Scientist: The target is a MarR family transcriptional regulator from Streptococcus, with this sequence: MSHSYALVLFILNQENGKRCKDLAEILCISPPSLSKLVTKLAHQELVTITQDGRIKNIYITDKRRELIPEILQIFNETREKFMEMNQDYNLSGFIKDVNYLREKLK

The starting antibody Fv, numbered sequentially along each chain, is: VH: EVQLQQSGPELVKPGASVKVSCKASGYTFTNQEMYWVKQSHGKSLEWIGYIAPKSGETSYNQKFKGKATLTVDKSSSTAFMHLNSLTSEDSAVYYCARFGPNGVNNLGYWGQGTSVTVSS VL: DIVLTQSPASLAVSLGQRATISCKASQSLEDEDDFSLNWYQQKPGQPPKLLIYAIEYLASAIPARFSGSGSGTDFTLNIHPVQEEDAATYYCQQGTDDSVTFGGGTKLEIK

Predicted complex (target, then binder):
């Protein structure tokens, strides 16, 4: 599972039903790139999509429960590698968010 | 299961109007758009338009503006397509359709079709 | 204003062989939001049935002998091995938030 997919699932687990537009902004990617990512997640039955005109909301499914430990492991590995490479760089905001998700996902 | 049940066949005179219904079941009606598609005999499929049941927002193929009017009744989970000023060119099978579960802009669920025949 | 051109208009394929159906778009829409290139099967007296969505993904319960590929303006549906139940008309369809267009159809017969 790529880190982009894991990040989408974490965001939706904290606040389900986010708009595609808002997800694209949070992930700092283009709307077409988000659409491809969401389509792949929907194909894997990890998310569902509702639509009202141009408004699209994305919902994490119950299948994500099987992936929560894997998702946490990916974030931990990414954090550890980044901290090793950037020991003087301040990541307090990111680390705070990751730790918050770990506590909520237990 | 998702089901789209359309009203029965229509035989009508030129100049008349017809209202085709599409009753939805097996999902939350207001969470998904309803699309309408025309298929003339021996020809391909043409998109007519869609309606978003929650907001009532509609979008039409320019070819069908003025010809088709899309509405919904939320309480009965039913979508309607009204065709006015019918001519022989309006004789076709009309489908309602909804997006499939695995993405957007693909029509994964279809009604059985409603035959409209305009004869003089 | 997008035109989808399917080729061939009809083909006859022997049981167990490969059928290849082409769909060519008049312009690329891959950079549009929510772009999808889809394939449908339609048998007489029935509504279309979704086979492939978003170029390459099999719809639910569709056999793996169906596959989709392509990019830019050129897209392909492959059926291998062809079975008797595959006799039908096949349509490509493009969709974006602003546009829905169908191809003209390709009739597949089993010889």
């Amino acid at each position: 599972m790529s880190h982009s997919y894991a990040l989408v699932l974490f965001i939706l687990n904290q606040e389900n039903g986010k708009r595609c537009k808002d997800l694209a902004e949070i992930l700092c990617i283009s709307p077409p790139s988000l659409s491809k990512l969401v389509t792949k997640l929907a194909h894997q039955e990890l998310v569902t999509i509702t639509q009202d005109g141009r408004i699209k909301n994305i919902y994490i499914t119950d299948k994500r429960r099987e992936l929560i430990p894997e998702i946490l492991q990916i974030f931990n590995e990414t954090r550890e590698k980044f901290m090793e490479m950037n020991q003087d760089y301040n990541l307090s905001g990111f680390i705070k968010d990751v730790n918050y998700l770990r506590e909520k996902l237990k | 299961e998702v089901q789209l049940q359309q009203s029965g066949p229509e035989l009508v005179k030129p100049g008349a109007s017809v209202k085709v219904s599409c009753k939805a079941s097996g999902y939350t009606f207001t969470n998904q758009e309803m699309y309408w598609v025309k298929q003339s005999h021996g020809k391909s499929l043409e998109w007519i338009g869609y309606i978003a049941p929650k907001s009532g927002e509609t979008s039409y193929n320019q070819k069908f503006k003025g010809k088709a009017t899309l509405t919904v009744d939320k309480s009965s989970s039913t979508a309607f397509m009204h065709l006015n000023s019918l001519t022989s060119e309006d004789s076709a099978v009309y489908y309602c359709a909804r997006f499939g579960p695995n993405g957007v802009n693909n029509l994964g669920y279809w009604g059985q079709g409603t035959s409209v025949t305009v004869s003089s | 204003d997008i035109v989808l051109t399917q080729s061939p208009a009809s083909l006859a394929v022997s049981l167990g062989q490969r059928a290849t159906i082409s769909c060519k778009a008049s312009q690329s829409l891959e950079d549009e939001d929510d772009f999808s290139l889809n394939w449908y099967q339609q048998k007489p007296g029935q509504p279309p049935k979704l086979l492939i969505y978003a170029i390459e993904y099999l719809a639910s319960a569709i056999p793996a002998r169906f596959s989709g590929s392509g990019s830019g303006t050129d897209f392909t549906l492959n059926i291998h091995p062809v079975q008797e139940e595959d006799a039908a008309t096949y349509y490509c369809q493009q969709g974006t938030d602003d546009s829905v267009t169908f191809g003209g159809g390709t009739k597949l017969e089993i010889k």

Colleague: All structures and binding outcomes here are predictions from modeled complexes, not measurements.

Scientist: What is the verdict on heavy-chain S55R in the first round?

Colleague: Neutral, as predicted. This CDR-H2 swap gives a small polar residue a long, positive side chain, but neither version settles reliably on the target, so there are no contacts to compare.

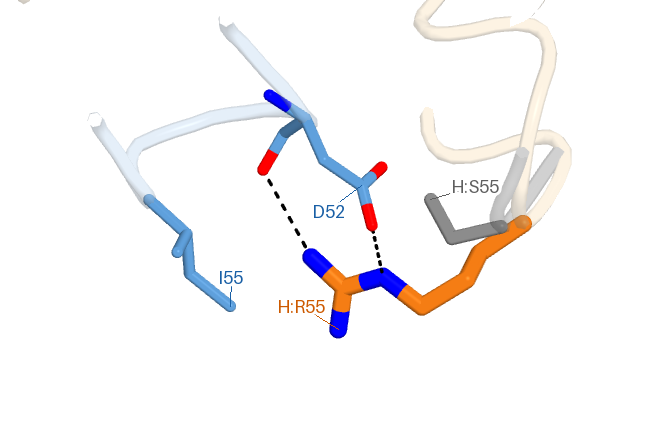
Heavy-chain S55R with target D52 and I55, showing the old side chain in gray, the new in orange and target residues in blue. In every panel, a dashed line is a polar contact in that particular model; the text counts only contacts that most of the models share.

Scientist: Does heavy-chain N31I make the binder stickier?

Colleague: No, it is predicted to be about equally sticky. With a hydrophobic residue in CDR-H1, the placement remains uncertain.

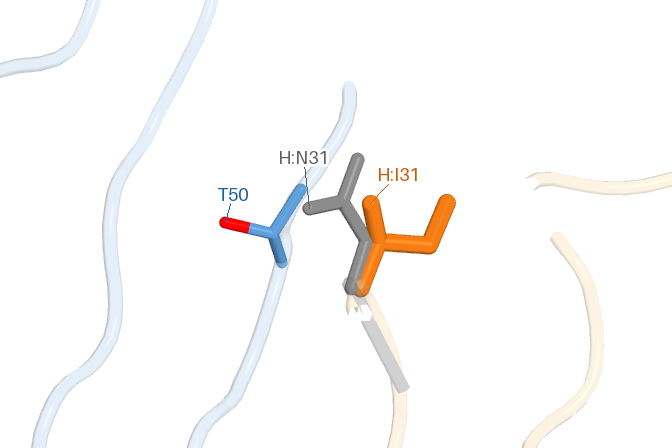
Heavy-chain N31I with target T50.

Scientist: Does heavy-chain F99Y leave affinity intact?

Colleague: Yes, predicted affinity holds. The CDR-H3 tyrosine rests against target Q51, where the starting design offers no trustworthy contacts, but the added hydroxyl brings no clear benefit. The starting design remains the running best.

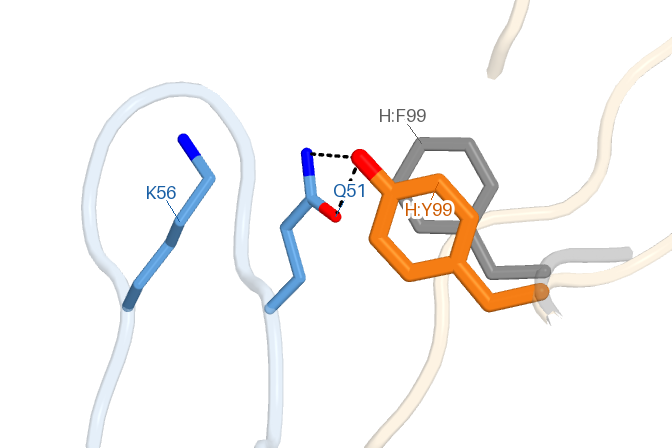
Heavy-chain F99Y with target Q51 and K56.

Scientist: How does heavy-chain E33S rank against the running best?

Colleague: Far above it in predicted binding, so the swap is kept. The complex now has a defined arrangement. In CDR-H1, S33 makes a backbone-to-backbone hydrogen bond with target Q51 and also bonds to the backbone of target G53. A small, neutral residue plausibly lets the loop approach this strand, whereas glutamate would bring bulk and negative charge near target D52.

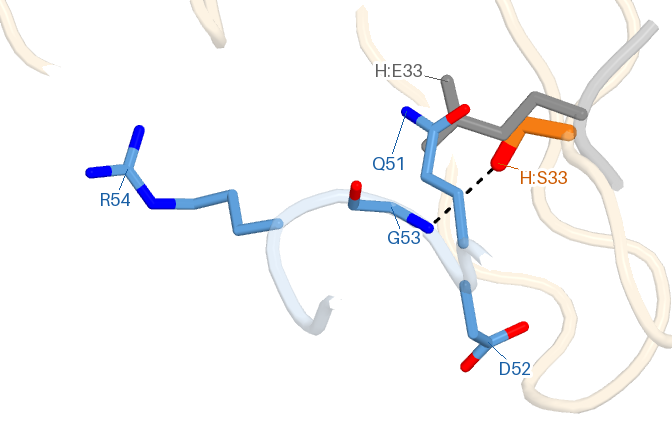
Heavy-chain E33S with target Q51, D52, G53 and R54.

Scientist: Does light-chain Y57F bind more or less avidly?

Colleague: About equally, by prediction. The CDR-L2 tyrosine lies against T39, K40 and H43 on a target helix. Phenylalanine retains T39 and H43, suggesting that the hydroxyl and the K40 contact add little.

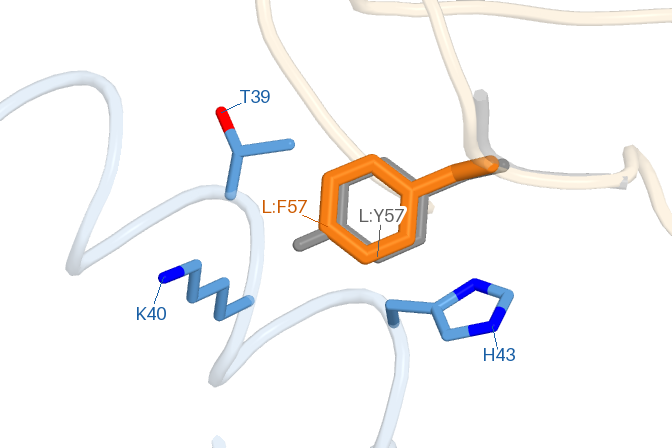
Light-chain Y57F with target T39, K40 and H43.

Scientist: Would light-chain D31H lose grip on the target?

Colleague: No, its modeled grip stays the same. Either residue at this CDR-L1 position only grazes target P32, so its charge probably matters little. Light-chain D97 gains contact with target R54, to no evident advantage.

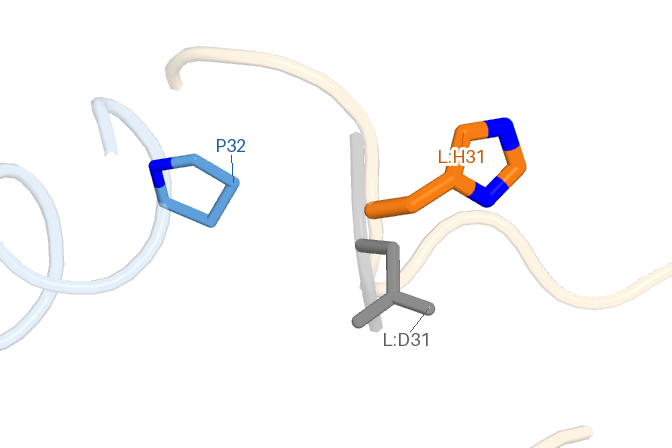
Light-chain D31H with target P32.

Scientist: What is the verdict on heavy-chain G103W/light-chain A54Y?

Colleague: Detrimental, the predictions say. In CDR-H3, glycine skims target A42 and I49, and the much larger tryptophan merely skims T39 and I49. In CDR-L2, alanine's faint contact with target T39 becomes tyrosine packing against K36 and T39. However, heavy-chain N102 loses its hydrogen bond to target A42, and light-chain D34 loses target S35 and K56. The added bulk may displace neighboring loops, though neither swap can be singled out.

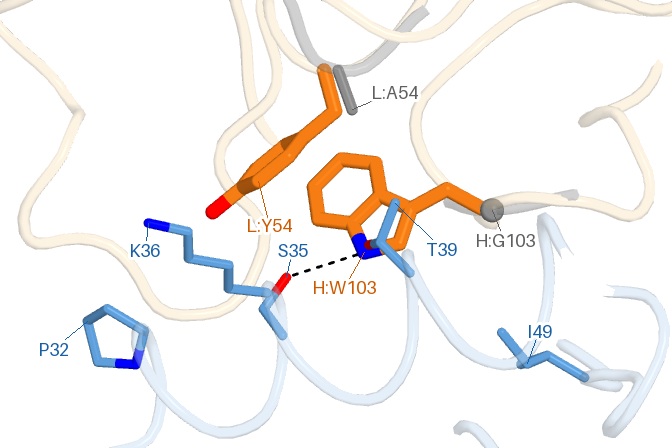
Light-chain A54Y/heavy-chain G103W with target P32, S35, K36, T39 and I49.

Scientist: Does heavy-chain A52S make it stickier?

Colleague: No, predicted binding is much the same. This CDR-H2 position trades packing against target D52 for a hydrogen bond to it. Nearby, heavy-chain Q32 takes over contacts with target T50 and Q51 from heavy-chain N31, while losing its bond to target I49. That looks like a reshuffle without net gain.

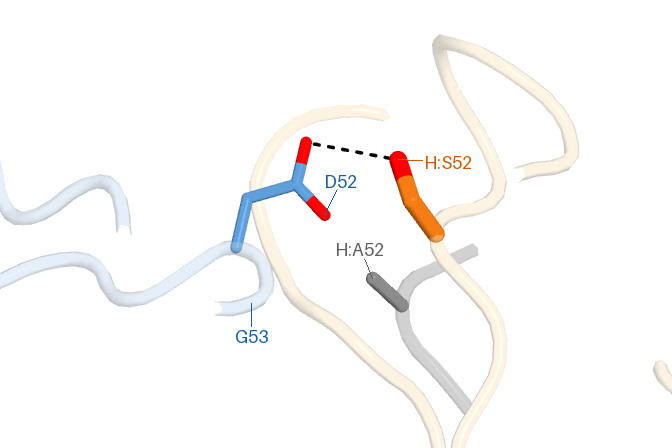
Heavy-chain A52S with target D52 and G53.

Scientist: Is affinity intact with heavy-chain E57P?

Colleague: Yes, computed affinity is intact. The CDR-H2 glutamate only brushes target D52, G53 and R54, and proline makes no lasting contact. There is apparently little to lose.

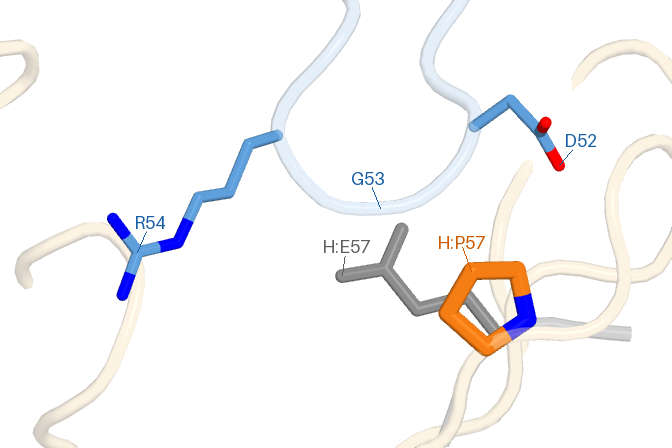
Heavy-chain E57P with target D52, G53 and R54.

Scientist: Where does light-chain D31E/E32D rank?

Colleague: Level with the running best in the predictions. Both CDR-L1 residues stay acidic and at the fringe of target P32, where side-chain length seems unimportant. The running best still carries only heavy-chain E33S.

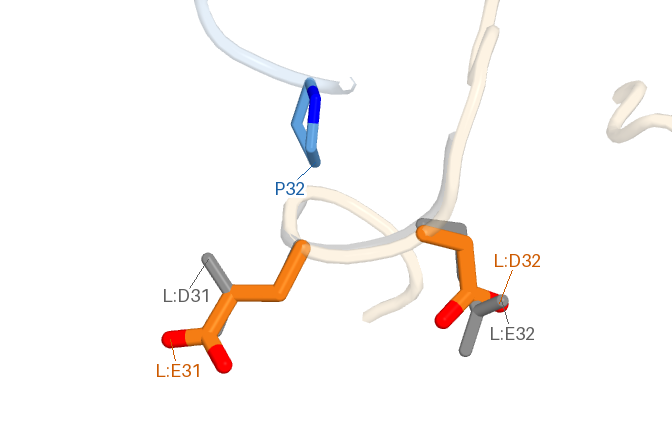
Light-chain D31E/E32D with target P32.

Scientist: Does heavy-chain N102R bind more or less avidly?

Colleague: More avidly, as modeled, and it becomes the running best. The CDR-H3 asparagine bonds to the backbone of target A42 and lies against A42 and H43. Arginine stretches along target A42, E45 and T48, forms a salt bridge with E45 and pairs its backbone with that of I49. Its reach and positive charge likely outweigh the contacts lost by heavy-chain V104 and light-chain D34.

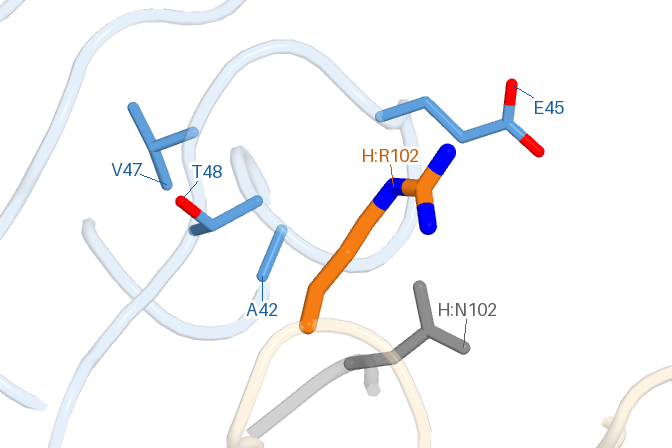
Heavy-chain N102R with target A42, E45, V47 and T48, the old binder laid onto the new pose.

Scientist: Would heavy-chain S33H/light-chain Y53S lose grip?

Colleague: Yes, its predicted grip loosens greatly, and the binder no longer has a reliable placement. In the running best, S33 bonds to target Q51 and G53, while framework Y53 contacts target T39 and H43 and hydrogen-bonds to the latter. Histidine may crowd the strand, and serine may fall short of the helix. Either or both could be responsible.

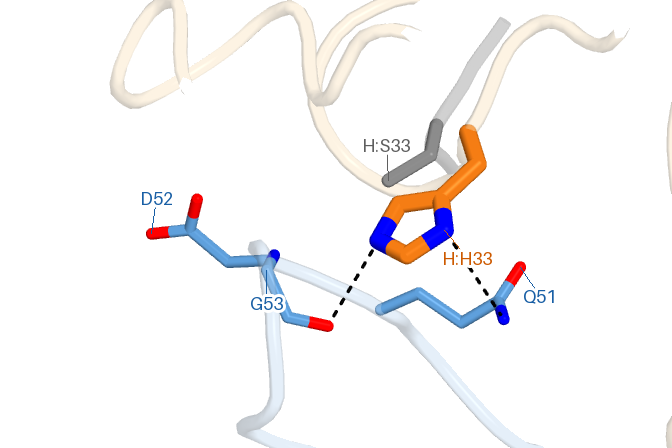
Heavy-chain S33H with target Q51, D52 and G53.

Scientist: What is the verdict on heavy-chain Q32Y?

Colleague: Detrimental to predicted binding. This CDR-H1 position keeps its bond to the target I49 backbone, and tyrosine adds packing against T50 and backbone pairing with Q51. But heavy-chain S33 loses a bond to target Q51, heavy-chain K54 its bond to D52, and heavy-chain R102 its contact with T48. The ring seems to fit at its neighbors' expense.

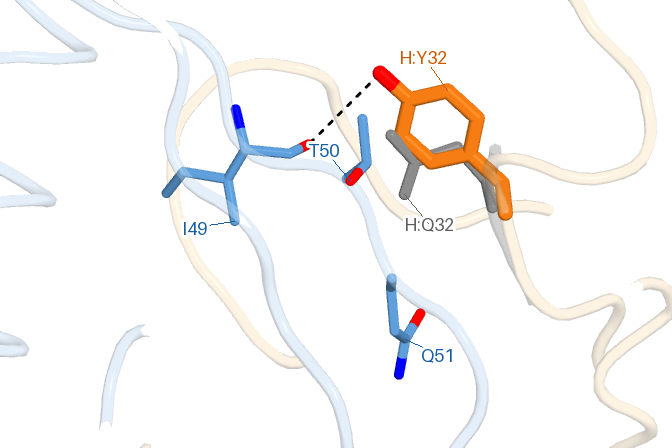
Heavy-chain Q32Y with target I49, T50 and Q51.

Scientist: Does heavy-chain S33R/light-chain F35M make it stickier?

Colleague: No, it is predicted to be less sticky. Arginine keeps the bond to target G53 but only leans on Q51, giving up serine's backbone bonding there. Heavy-chain Y35 also loses its bond to Q51. In CDR-L1, methionine drops phenylalanine's slight contact with target S35. Crowding at heavy-chain 33 is a reasonable suspect, but the swaps are not separated.

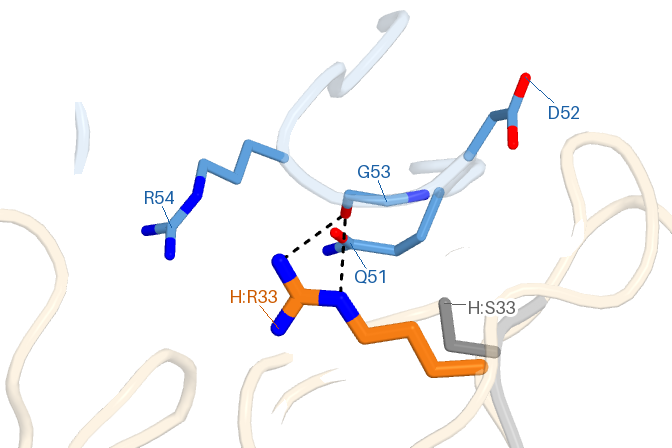
Heavy-chain S33R with target Q51, D52, G53 and R54.

Scientist: Does heavy-chain G103N leave affinity intact?

Colleague: No, predicted affinity drops. Glycine just reaches target I49, while asparagine holds no contact. Heavy-chain V104 gains target T39 and I49, but R102 loses its backbone pairing with I49. Glycine may allow a CDR-H3 shape that larger residues disturb, which also fits the earlier tryptophan round.

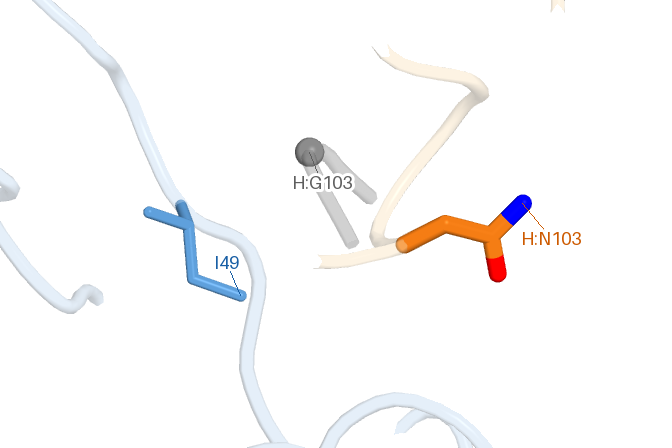
Heavy-chain G103N with target I49.

Scientist: How does heavy-chain S55D/light-chain D98N rank?

Colleague: Far below the running best in predicted binding. S55 hydrogen-bonds to target D52 through both backbone and side chain, whereas aspartate loses contact, perhaps through charge repulsion. In CDR-L3, D98 forms a salt bridge with target R54, which neutral asparagine hardly reaches. CDR-H1 contacts shift too. Both swaps remove polar links, so their shares of the loss are unknown.

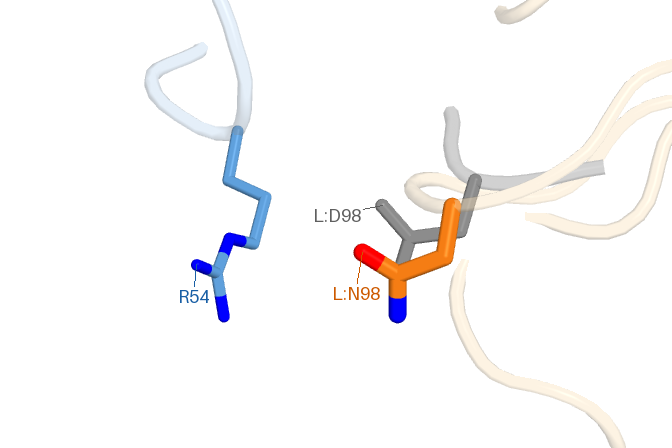
Light-chain D98N with target R54.

Scientist: Does light-chain D33E bind more or less avidly?

Colleague: Equally, according to the predictions. Both acids sit against target P31 from CDR-L1, so the extra length seems tolerated. Heavy-chain K54 gains packing against target D52, and light-chain F35 against target K36, without a clear payoff. The running best remains heavy-chain E33S/N102R.

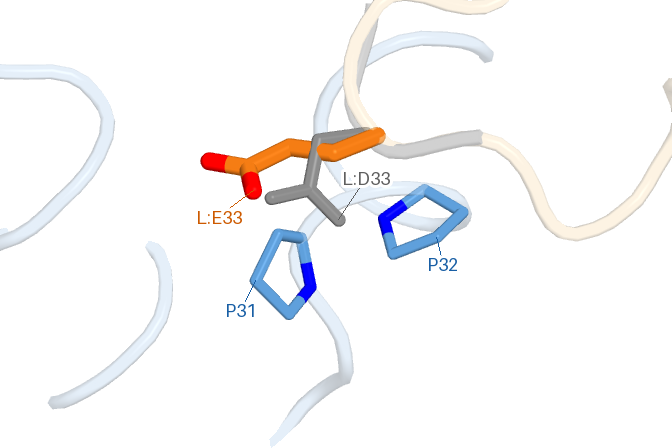
Light-chain D33E with target P31 and P32.

Scientist: Would heavy-chain N31D/S33N lose grip?

Colleague: No, its predicted grip tightens, making it the running best. Like the asparagine it replaces, D31 lies against target T50 and pairs backbones with Q51. N33 loses serine's backbone-to-backbone bond with Q51, but still bonds to it through its own backbone, adds packing against it and keeps the G53 bond. Heavy-chain K54 trades its bond to target D52 for packing. Asparagine may fill the space more snugly, but these modest changes do not clearly explain the gain or show which swap provides it.

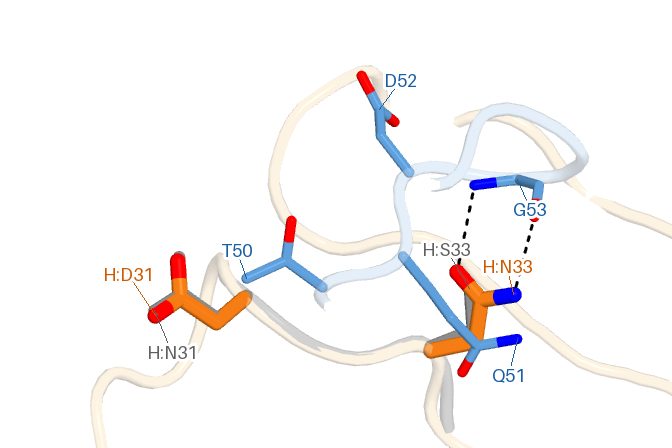
Heavy-chain S33N/N31D with target T50, Q51, D52 and G53.

Scientist: Which design is best overall?

Colleague: That one, heavy-chain N31D/E33N/N102R relative to the start. It is predicted to bind far better than the starting design, with a confidently modeled interface. Its sequence is: VH: EVQLQQSGPELVKPGASVKVSCKASGYTFTDQNMYWVKQSHGKSLEWIGYIAPKSGETSYNQKFKGKATLTVDKSSSTAFMHLNSLTSEDSAVYYCARFGPRGVNNLGYWGQGTSVTVSS VL: DIVLTQSPASLAVSLGQRATISCKASQSLEDEDDFSLNWYQQKPGQPPKLLIYAIEYLASAIPARFSGSGSGTDFTLNIHPVQEEDAATYYCQQGTDDSVTFGGGTKLEIK

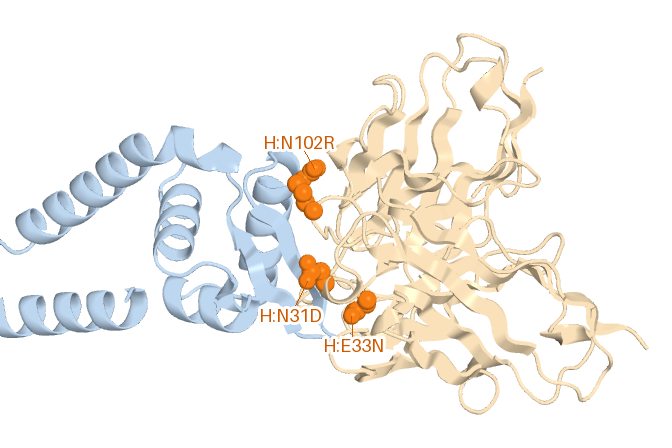
The whole final complex, with the target pale blue, the binder pale orange and side chains that differ from the start as orange spheres.

Scientist: So what does this target want from a binder?

Colleague: The predictions favor heavy-chain 31 to 33 hydrogen-bonding along the target stretch from I49 to G53, with a compact, neutral, polar residue at 33, either serine or asparagine. Heavy-chain Y35 and F99 support this at target Q51, and heavy-chain S55 bonds to target D52. They also favor arginine at heavy-chain 102, reaching target E45, with glycine beside it at 103.

On the light chain, the favored design sets aromatic rings at 53 and 57 against the target helix around H43, and acids at 34, 97 and 98 against target K56 and R54. Light-chain 31 to 33 tolerate the swaps tried, as does heavy-chain 57.

The predictions argue against glutamate at heavy-chain 33, tyrosine at 32 and replacing G103. With less certainty, since the evidence comes from paired swaps, they also discourage bulky residues at heavy-chain 33, an acid at heavy-chain 55, and removing light-chain Y53's ring or D98's charge.